Engineer: The target is PqqD, a pyrroloquinoline quinone biosynthesis protein from an FCB group bacterium, and the binder is a nanobody, numbered sequentially.

Target sequence: MEKLEYAKGVVFRREPAGGILFNIDTGDLQVTEGVAFGICDMIDSGKNRAEILSELKKHYPEEQGLEQDLDDFIKELKEKGALV

Starting nanobody: QVQLQESGGGLVQAGGSLRLSCAASGGTLSIANMAWFRQAPGKAREFAAGILWSTGDTDYEDSVKGRFTISRDNAKNTMYLQMNSLKPEDTAVYYCAAKFLYSTRVTRDEDKYRYWGKGTQVTVSS

The two are predicted to dock like this:
């Protein structure tokens, strides 16, 4: 299973209402809330894609298309330079 | 299962205004992005406006920019589209759409939106 890692200089910081992905080298900042917060938190905790998908399915058993949703989110984070 | 309900459509003269509403309900809801799409008679459905819940960032199709304003009321799980300076070419069925999983930006690609309302007709007479 492929590991998910934040890019060099990108840190995840927890806030009362969610989380922030912050690039300490560029100053780029991204707010995360709700499900996006949960995914980023799991990445920060060292979970891989399969583990994250399993947790999403557990929390949202009525939702279909979670795998595509997760892959789209990961792709977006990579495009923004937050994930390697 | 999430359900989206549009309201506020109708007939208006050119230059007039309408305010559309889209209420989200049902299911275990984690809606991060919502958008309005519209489909004019005989044309493909196209993106009109979208909003990110976390930042309030918006995106507008060029033909509506400056005339339409999208907004959200988080407490009511309701999205709004204020449409001013309406033109006959704005005549369309307007669809509320929602994306389940958070996105870092508003997407104009309708294939990324999982939930759709039934649509509300807006007719702008000359």
């Amino acid at each position: 299973m492929e590991k998910l890692e934040y890019a060099k200089g990108v840190v995840f910081r927890r806030e009362p209402a969610g989380g922030i992905l912050f690039n300490i080298d560029t100053g780029d900042l991204q707010v995360t809330e709700g499900v996006a917060f949960g995914i980023c938190d799991m990445i920060d905790s060292g979970k891989n894609r399969a583990e994250i998908l399993s947790e999403l399915k557990k929390h949202y058993p009525e939702e279909q298309g979670l795998e595509q949703d997760l892959d789209d989110f990961i792709k977006e984070l990579k495009e923004k330079g937050a994930l390697v | 299962q999430v359900q989206l309900q549009e309201s506020g459509g109708g007939l208006v003269q050119a230059g007039g205004s309408l305010r559309l509403s889209c209420a989200a309900s049902g299911g275990t809801l984690s809606i991060a992005n919502m958008a309005w799409f519209r489909q004019a008679p005989g044309k493909a459905r196209e993106f009109a406006a979208g909003i990110l819940w976390s930042t309030g960032d918006t995106d507008y199709e060029d033909s509506v920019k400056g005339r339409f304003t999208i907004s959200r009321d988080n407490a009511k799980n309701t999205m709004y589209l204020q449409m001013n300076s309406l033109k006959p070419e704005d005549t369309a069925v307007y669809y509320c759409a929602a994306k389940f999983l958070y996105s870092t930006r508003v997407t104009r690609d309708e294939d990324k939106y999982r939930y759709w309302g039934k649509g509300t007709q807006v007719t702008v007479s000359s």

Where is the site?

Analyst: Mostly on the target's helices, where hydrophobic V35, A36, I39, L66 and F73 lie alongside acidic D69, D72, E76 and E79. A loop adds Y60 and E63. The nanobody engages mainly through CDR3. All structures and outcomes here are in silico predictions, not measurements.

Engineer: How does S54R/Y115F fare?

Analyst: It ranks lower. The binder's S54, in CDR2, only grazes the target's V31 and E33, while Y115, in CDR3, hydrogen-bonds to E63. Phenylalanine lacks the necessary hydroxyl, which may matter, but the mutant has no reliable pose to confirm it.

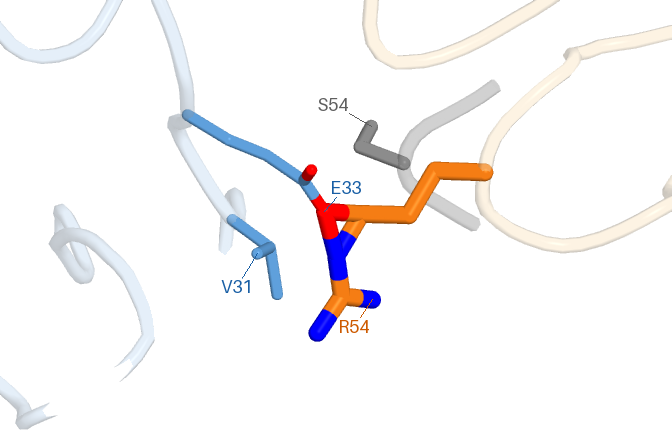
S54R near the target's V31 and E33, with the old side chain gray, the new one orange and target residues blue. Throughout, dashed lines are the polar contacts of just the one model drawn; a bond that most other predictions lack is treated as absent in the text.

Engineer: And S30T/L101P/S103N?

Analyst: It underperforms in silico, with an uncertain pose. In the parent, CDR1's S30 touches the target's V35, while in CDR3, L101 rests against V35, I39 and D69, and S103 hydrogen-bonds to E76. Proline may sacrifice leucine's hydrophobic reach.

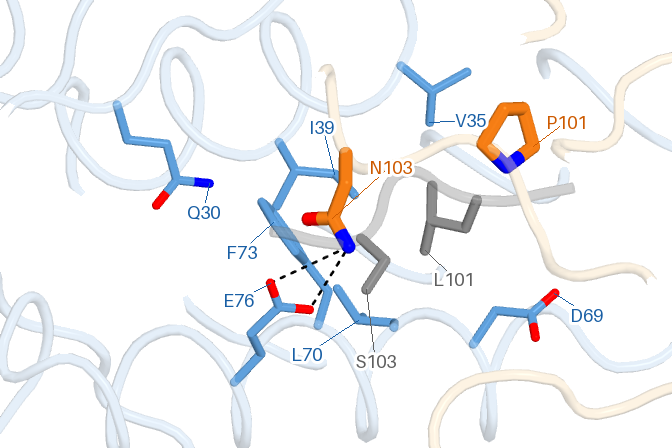
L101P and S103N with target residues including V35, I39, D69 and E76.

Engineer: What about S30D/T104L?

Analyst: Predicted affinity increases, and this becomes the parent. The binder's D30 keeps the V35 contact and adds hydrogen bonds to the target's Y60 and V35 backbone. In CDR3, T104 hydrogen-bonds to E76 and touches K80; L104 gives up those bonds but spreads across Q30, F73, E76, L77 and K80. Leucine plausibly suits that partly hydrophobic patch, though either substitution could supply the gain.

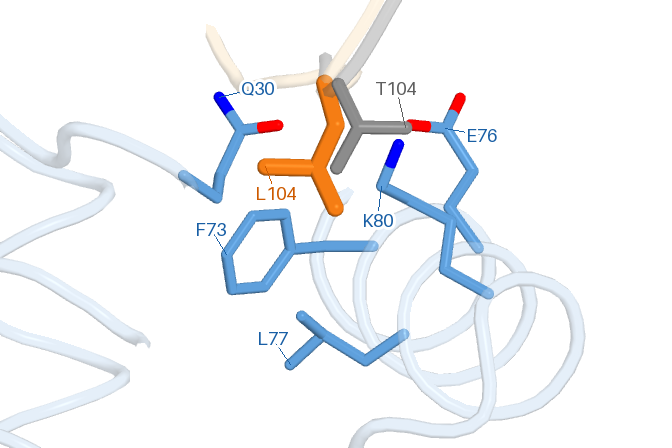
T104L among the target's Q30, F73, E76, L77 and K80.

Engineer: What does F100E/L101F/Y102L do?

Analyst: It ranks far lower and cannot be placed reliably. The parent's F100 leans on the target's Y60, E63 and L66, L101 now on V35, L66 and D69, and Y102 on F73. A glutamate beside E63 could be repelled.

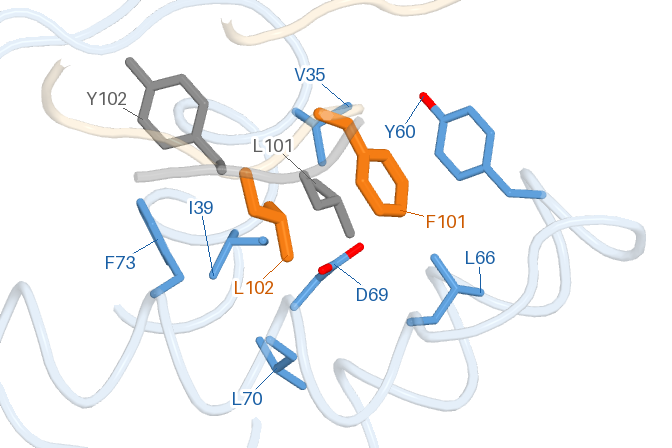
L101F and Y102L with target residues including V35, L66, D69 and F73.

Engineer: T55Q/L101I?

Analyst: Together they are predicted to be harmless, ranking about level, so the parent stays. CDR2's T55 merely brushes the target's V31, whereas Q55 hydrogen-bonds to Q30. I101 retains V35 but loses L66 and D69. Gains and losses may cancel.

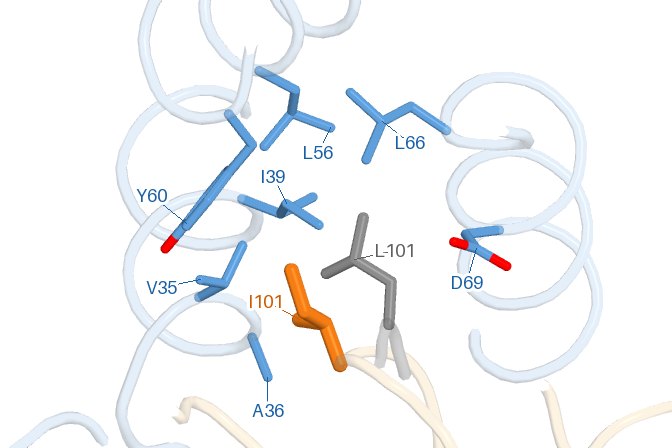
L101I near the target's V35, L66 and D69.

Engineer: How about G27S/T28I/K99R/K112G?

Analyst: That is predicted to impair binding. In CDR1, G27 skims the target's E62 and T28 touches Y60; in CDR3, K99 grazes D69 and K112 forms a salt bridge with D72. Glycine cannot make that bridge, a plausible cost, although the pose is unresolved.

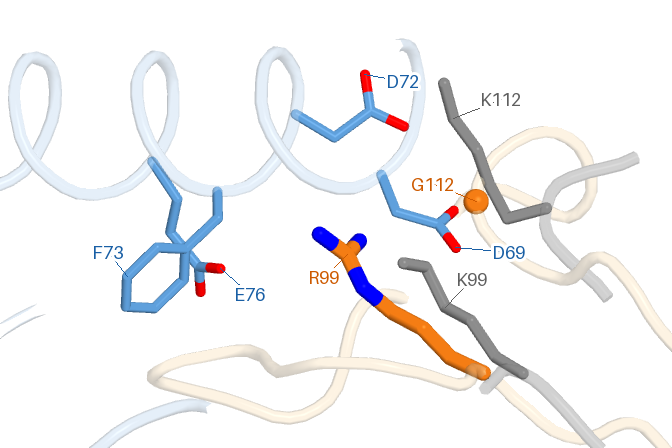
K99R and K112G with the target's D69, D72, F73 and E76.

Engineer: And Y102K/Y115W?

Analyst: The mutant ranks lower, without a dependable structure. Lysine puts a charge where the parent's Y102 meets the target's nonpolar F73, and tryptophan removes the hydroxyl that Y115 offers E63. Either could hurt.

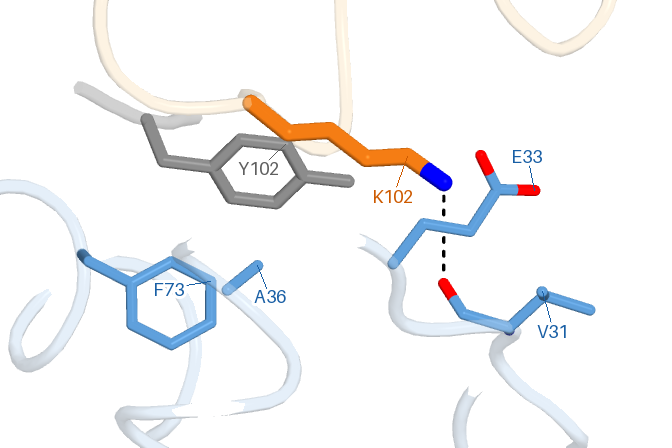
Y102K near the target's V31, E33, A36 and F73.

Engineer: What happens with R114T/Y115V?

Analyst: Predicted affinity decreases sharply. The parent's R114, in CDR3, pairs with the target's D69, touches G65 and hydrogen-bonds to the Q64 backbone. No clear pose emerges, but threonine is probably too short to reach these, and valine cannot replace Y115's bond to E63.

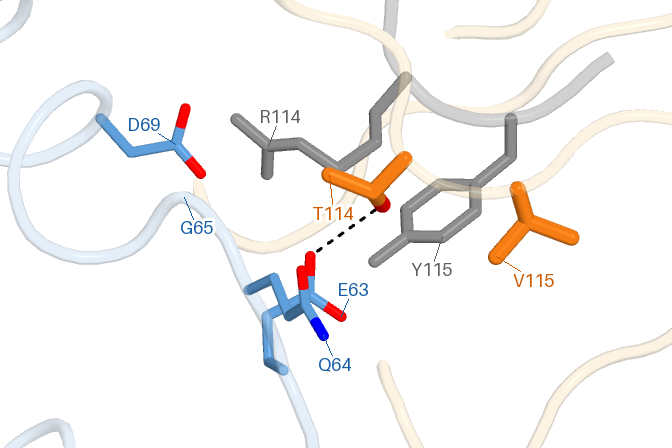
R114T and Y115V beside the target's E63, Q64, G65 and D69.

Engineer: T55Q/F100I/Y102F/L104R?

Analyst: It underperforms badly in silico, and its placement is unclear. T55Q is tolerated alongside L101I, so suspicion falls on CDR3. Isoleucine and phenylalanine alter the contacts with the target's Y60 and F73, while R104 would bring charge to leucine's patch, near the like-charged K80.

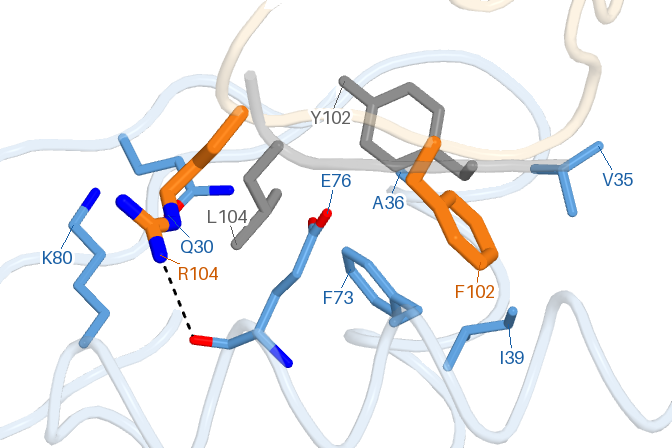
L104R and Y102F with target residues including Q30, F73, E76 and K80.

Engineer: What about D30Y/Y115W?

Analyst: The pair is predicted to be harmful. It replaces the binder's hydrogen-bonding partners for the target's Y60, V35 backbone and E63 with larger rings. With no trustworthy pose, I can't divide the blame.

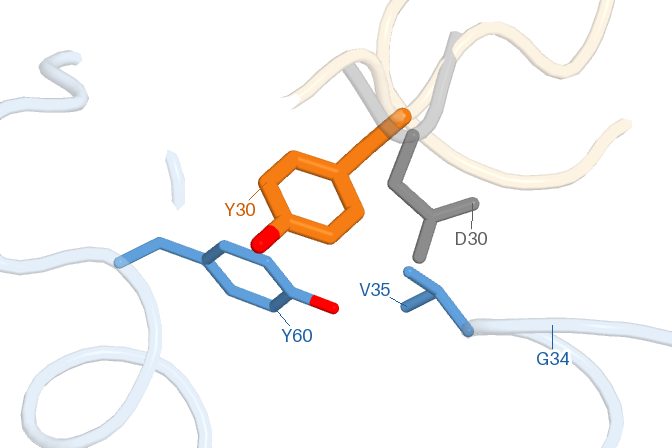
D30Y beside the target's G34, V35 and Y60.

Engineer: And G27R/F100R/L101E?

Analyst: It ranks much lower, with no convincing pose. Arginines replace the binder's G27, near the target's E62, and F100, near E63, which looks complementary. But E101 would put an acid against hydrophobic V35 and L66 and acidic D69, making it the likeliest culprit.

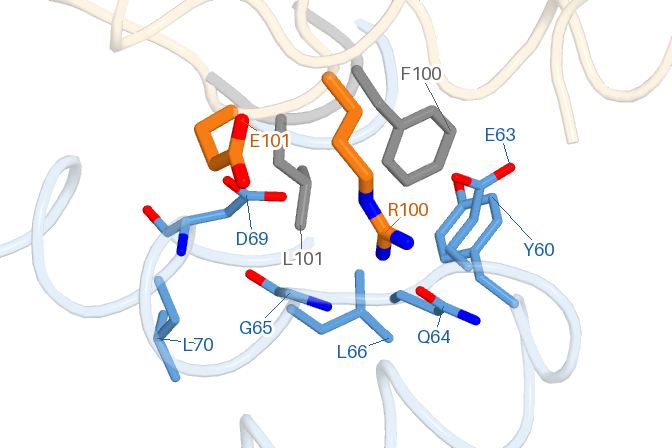
L101E and F100R, laid onto the parent's pose, near the target's Y60, E63, L66 and D69.

Engineer: How does S54T/F100Y/L101M do?

Analyst: Predicted affinity decreases. The parent's S54 hardly reaches the target's E33, and tyrosine and methionine broadly preserve the character of the side chains against Y60 and L66. The pose is uncertain, and the contacts don't explain the loss.

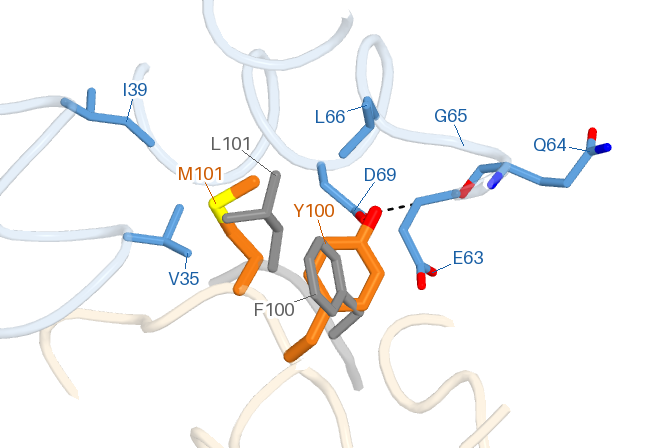
L101M and F100Y with target residues including V35, E63, L66 and D69.

Engineer: F100R/Y102P/S103R/K112R?

Analyst: It outperforms in silico and becomes the parent. The binder's R100 gives up the target's L66 but keeps Y60 and forms a salt bridge with E63. Where Y102 touches only F73, P102 nestles among V35, A36, I39 and F73. R103 bridges D72 and E76, replacing a serine that no longer holds a steady contact, and R112 preserves the D72 bridge. Elsewhere, K99 pairs with D69 and R105 with E79.

Charge matching and a compact hydrophobic fit probably help, though no substitution is isolated. F100R also appears in the poorly ranked G27R/F100R/L101E, so its company matters.

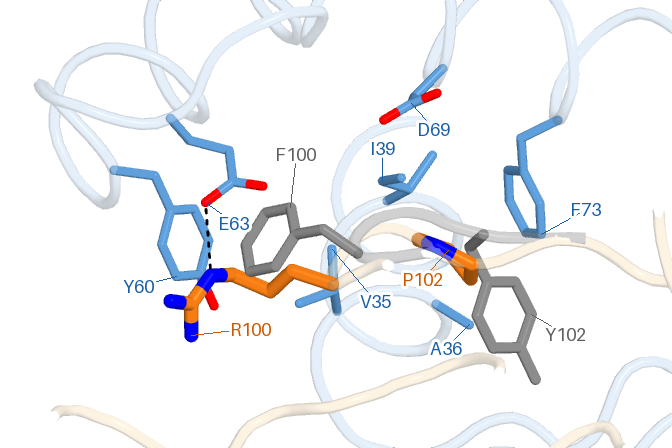
Y102P and F100R with the target's V35, A36, I39, Y60, E63 and F73.

Engineer: What does D30G/P102R do?

Analyst: It is predicted to impair binding severely and has no settled pose. Glycine removes D30's hydrogen bond to the target's Y60, and arginine would force a long, charged side chain into proline's hydrophobic niche.

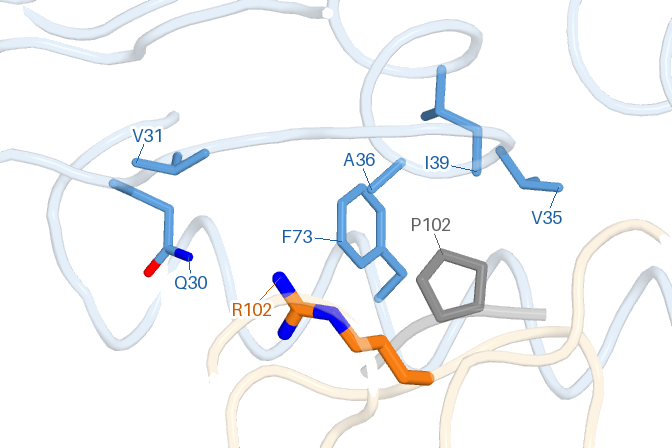
P102R, laid onto the parent's pose, among the target's V35, A36, I39 and F73.

Engineer: And R100G/R103Y/R105Q?

Analyst: Predicted affinity drops steeply. The parent's arginines form salt bridges with the target's E63, D72, E76 and E79, and none of the replacements is charged. That likely explains it, though the mutant's placement is unreliable.

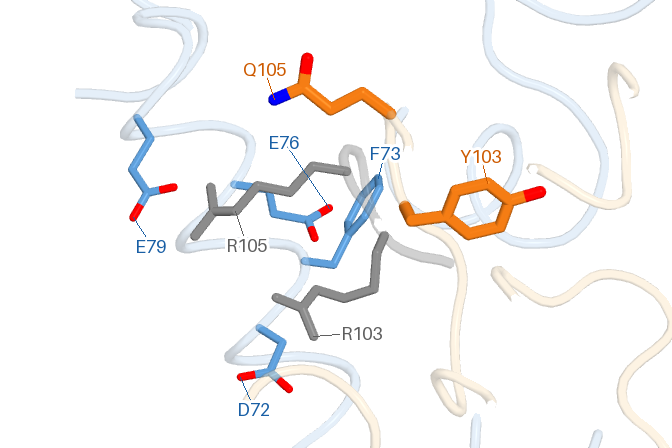
R103Y and R105Q near the target's D72, F73, E76 and E79.

Engineer: T55E/L101Y/R105G?

Analyst: It ranks far lower, with its pose in doubt. The parent's T55 has no steady contact. Tyrosine may crowd L101's space against the target's L66 and D69, and glycine forfeits R105's bridges to E76 and E79.

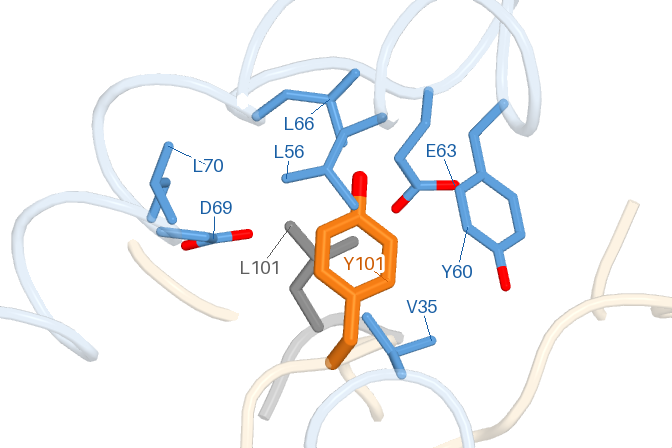
L101Y, laid onto the parent's pose, near the target's L66, D69 and L70.

Engineer: How about T28N/K99S/R114H?

Analyst: It is predicted to improve binding greatly and becomes the parent. The binder's N28 just brushes the target's Y60, which T28 no longer holds. K99 and R114 both lose their salt bridges to D69, and the bond to the Q64 backbone goes too. Instead, H114 lies against D69 and hydrogen-bonds to it. D30 also settles against Y60, L101 reaches L70, and R112 hydrogen-bonds to Q68.

Shorter side chains around D69 may let the loop seat better, with histidine still reaching its partner where threonine perhaps cannot. The credit belongs to the set.

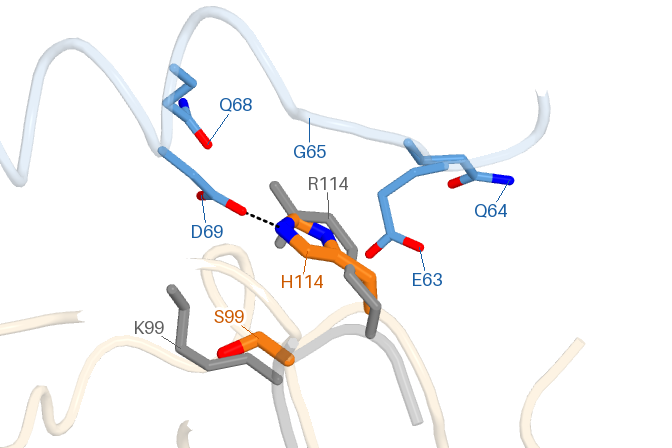
R114H and K99S near the target's E63, Q64, G65, Q68 and D69.

Engineer: And W53R/T107S?

Analyst: The mutant underperforms by a wide margin in silico. Neither CDR2's W53 nor CDR3's T107 steadily contacts the target, nor does S107. R53 gains a salt bridge with E33, but D30 shifts toward G34 and V35, loosening its fit against Y60, and the L70 and Q68 contacts vanish. The new bridge may come at the expense of the overall fit.

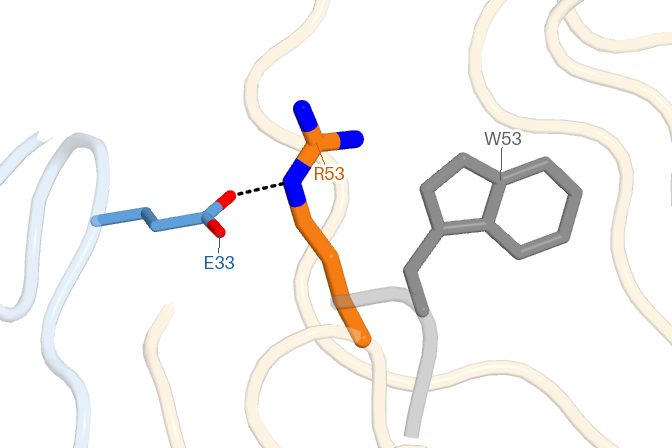
W53R beside the target's E33.

Engineer: What about L101P/P102G/R112K?

Analyst: It is predicted to be very harmful, and no firm pose emerges. The substitutions shrink the side chains facing the target's L66, L70 and the niche by F73, and probably reshape CDR3. Lysine keeps the charge for D72 but might miss Q68.

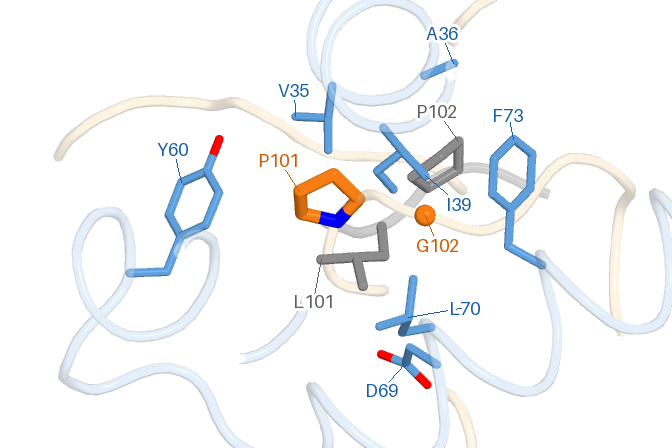
P102G and L101P, laid onto the parent's pose, near the target's V35, A36, I39, L70 and F73.

Engineer: Which design is best overall?

Analyst: The one carrying T28N/S30D/K99S/F100R/Y102P/S103R/T104L/K112R/R114H. It ranks far higher than the start, with a moderately confident predicted interface.

Final sequence: QVQLQESGGGLVQAGGSLRLSCAASGGNLDIANMAWFRQAPGKAREFAAGILWSTGDTDYEDSVKGRFTISRDNAKNTMYLQMNSLKPEDTAVYYCAASRLPRLRVTRDEDRYHYWGKGTQVTVSS

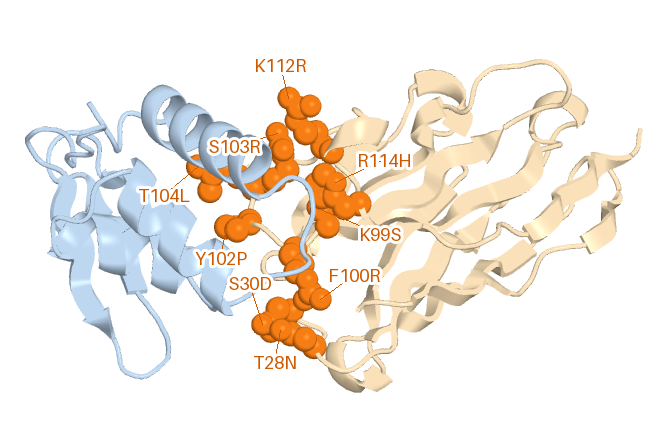
The final complex, target pale blue and binder pale orange, with side chains that differ from the start as orange spheres.

Engineer: So what does this target want?

Analyst: The predictions favor a CDR3 with hydrophobic contacts flanked by positive charge. The binder's L101 covers the target's L66 and L70, compact P102 fits among V35, A36, I39 and F73, and L104 lies against F73 and L77. Arginines at 100, 103, 105 and 112 meet E63, D72, E76 and E79. Hydrogen bonds from D30 to Y60, H114 to D69 and Y115 to E63 complete the fit.

They disfavor charge at binder positions 101, 102 and 104, proline or aromatics at 101, stripping the arginines, and replacing Y115, although that evidence all comes from combined substitutions. Extra salt bridges are no guarantee: the best design gives up those to D69, while the mutant gaining one to E33 ranks far lower.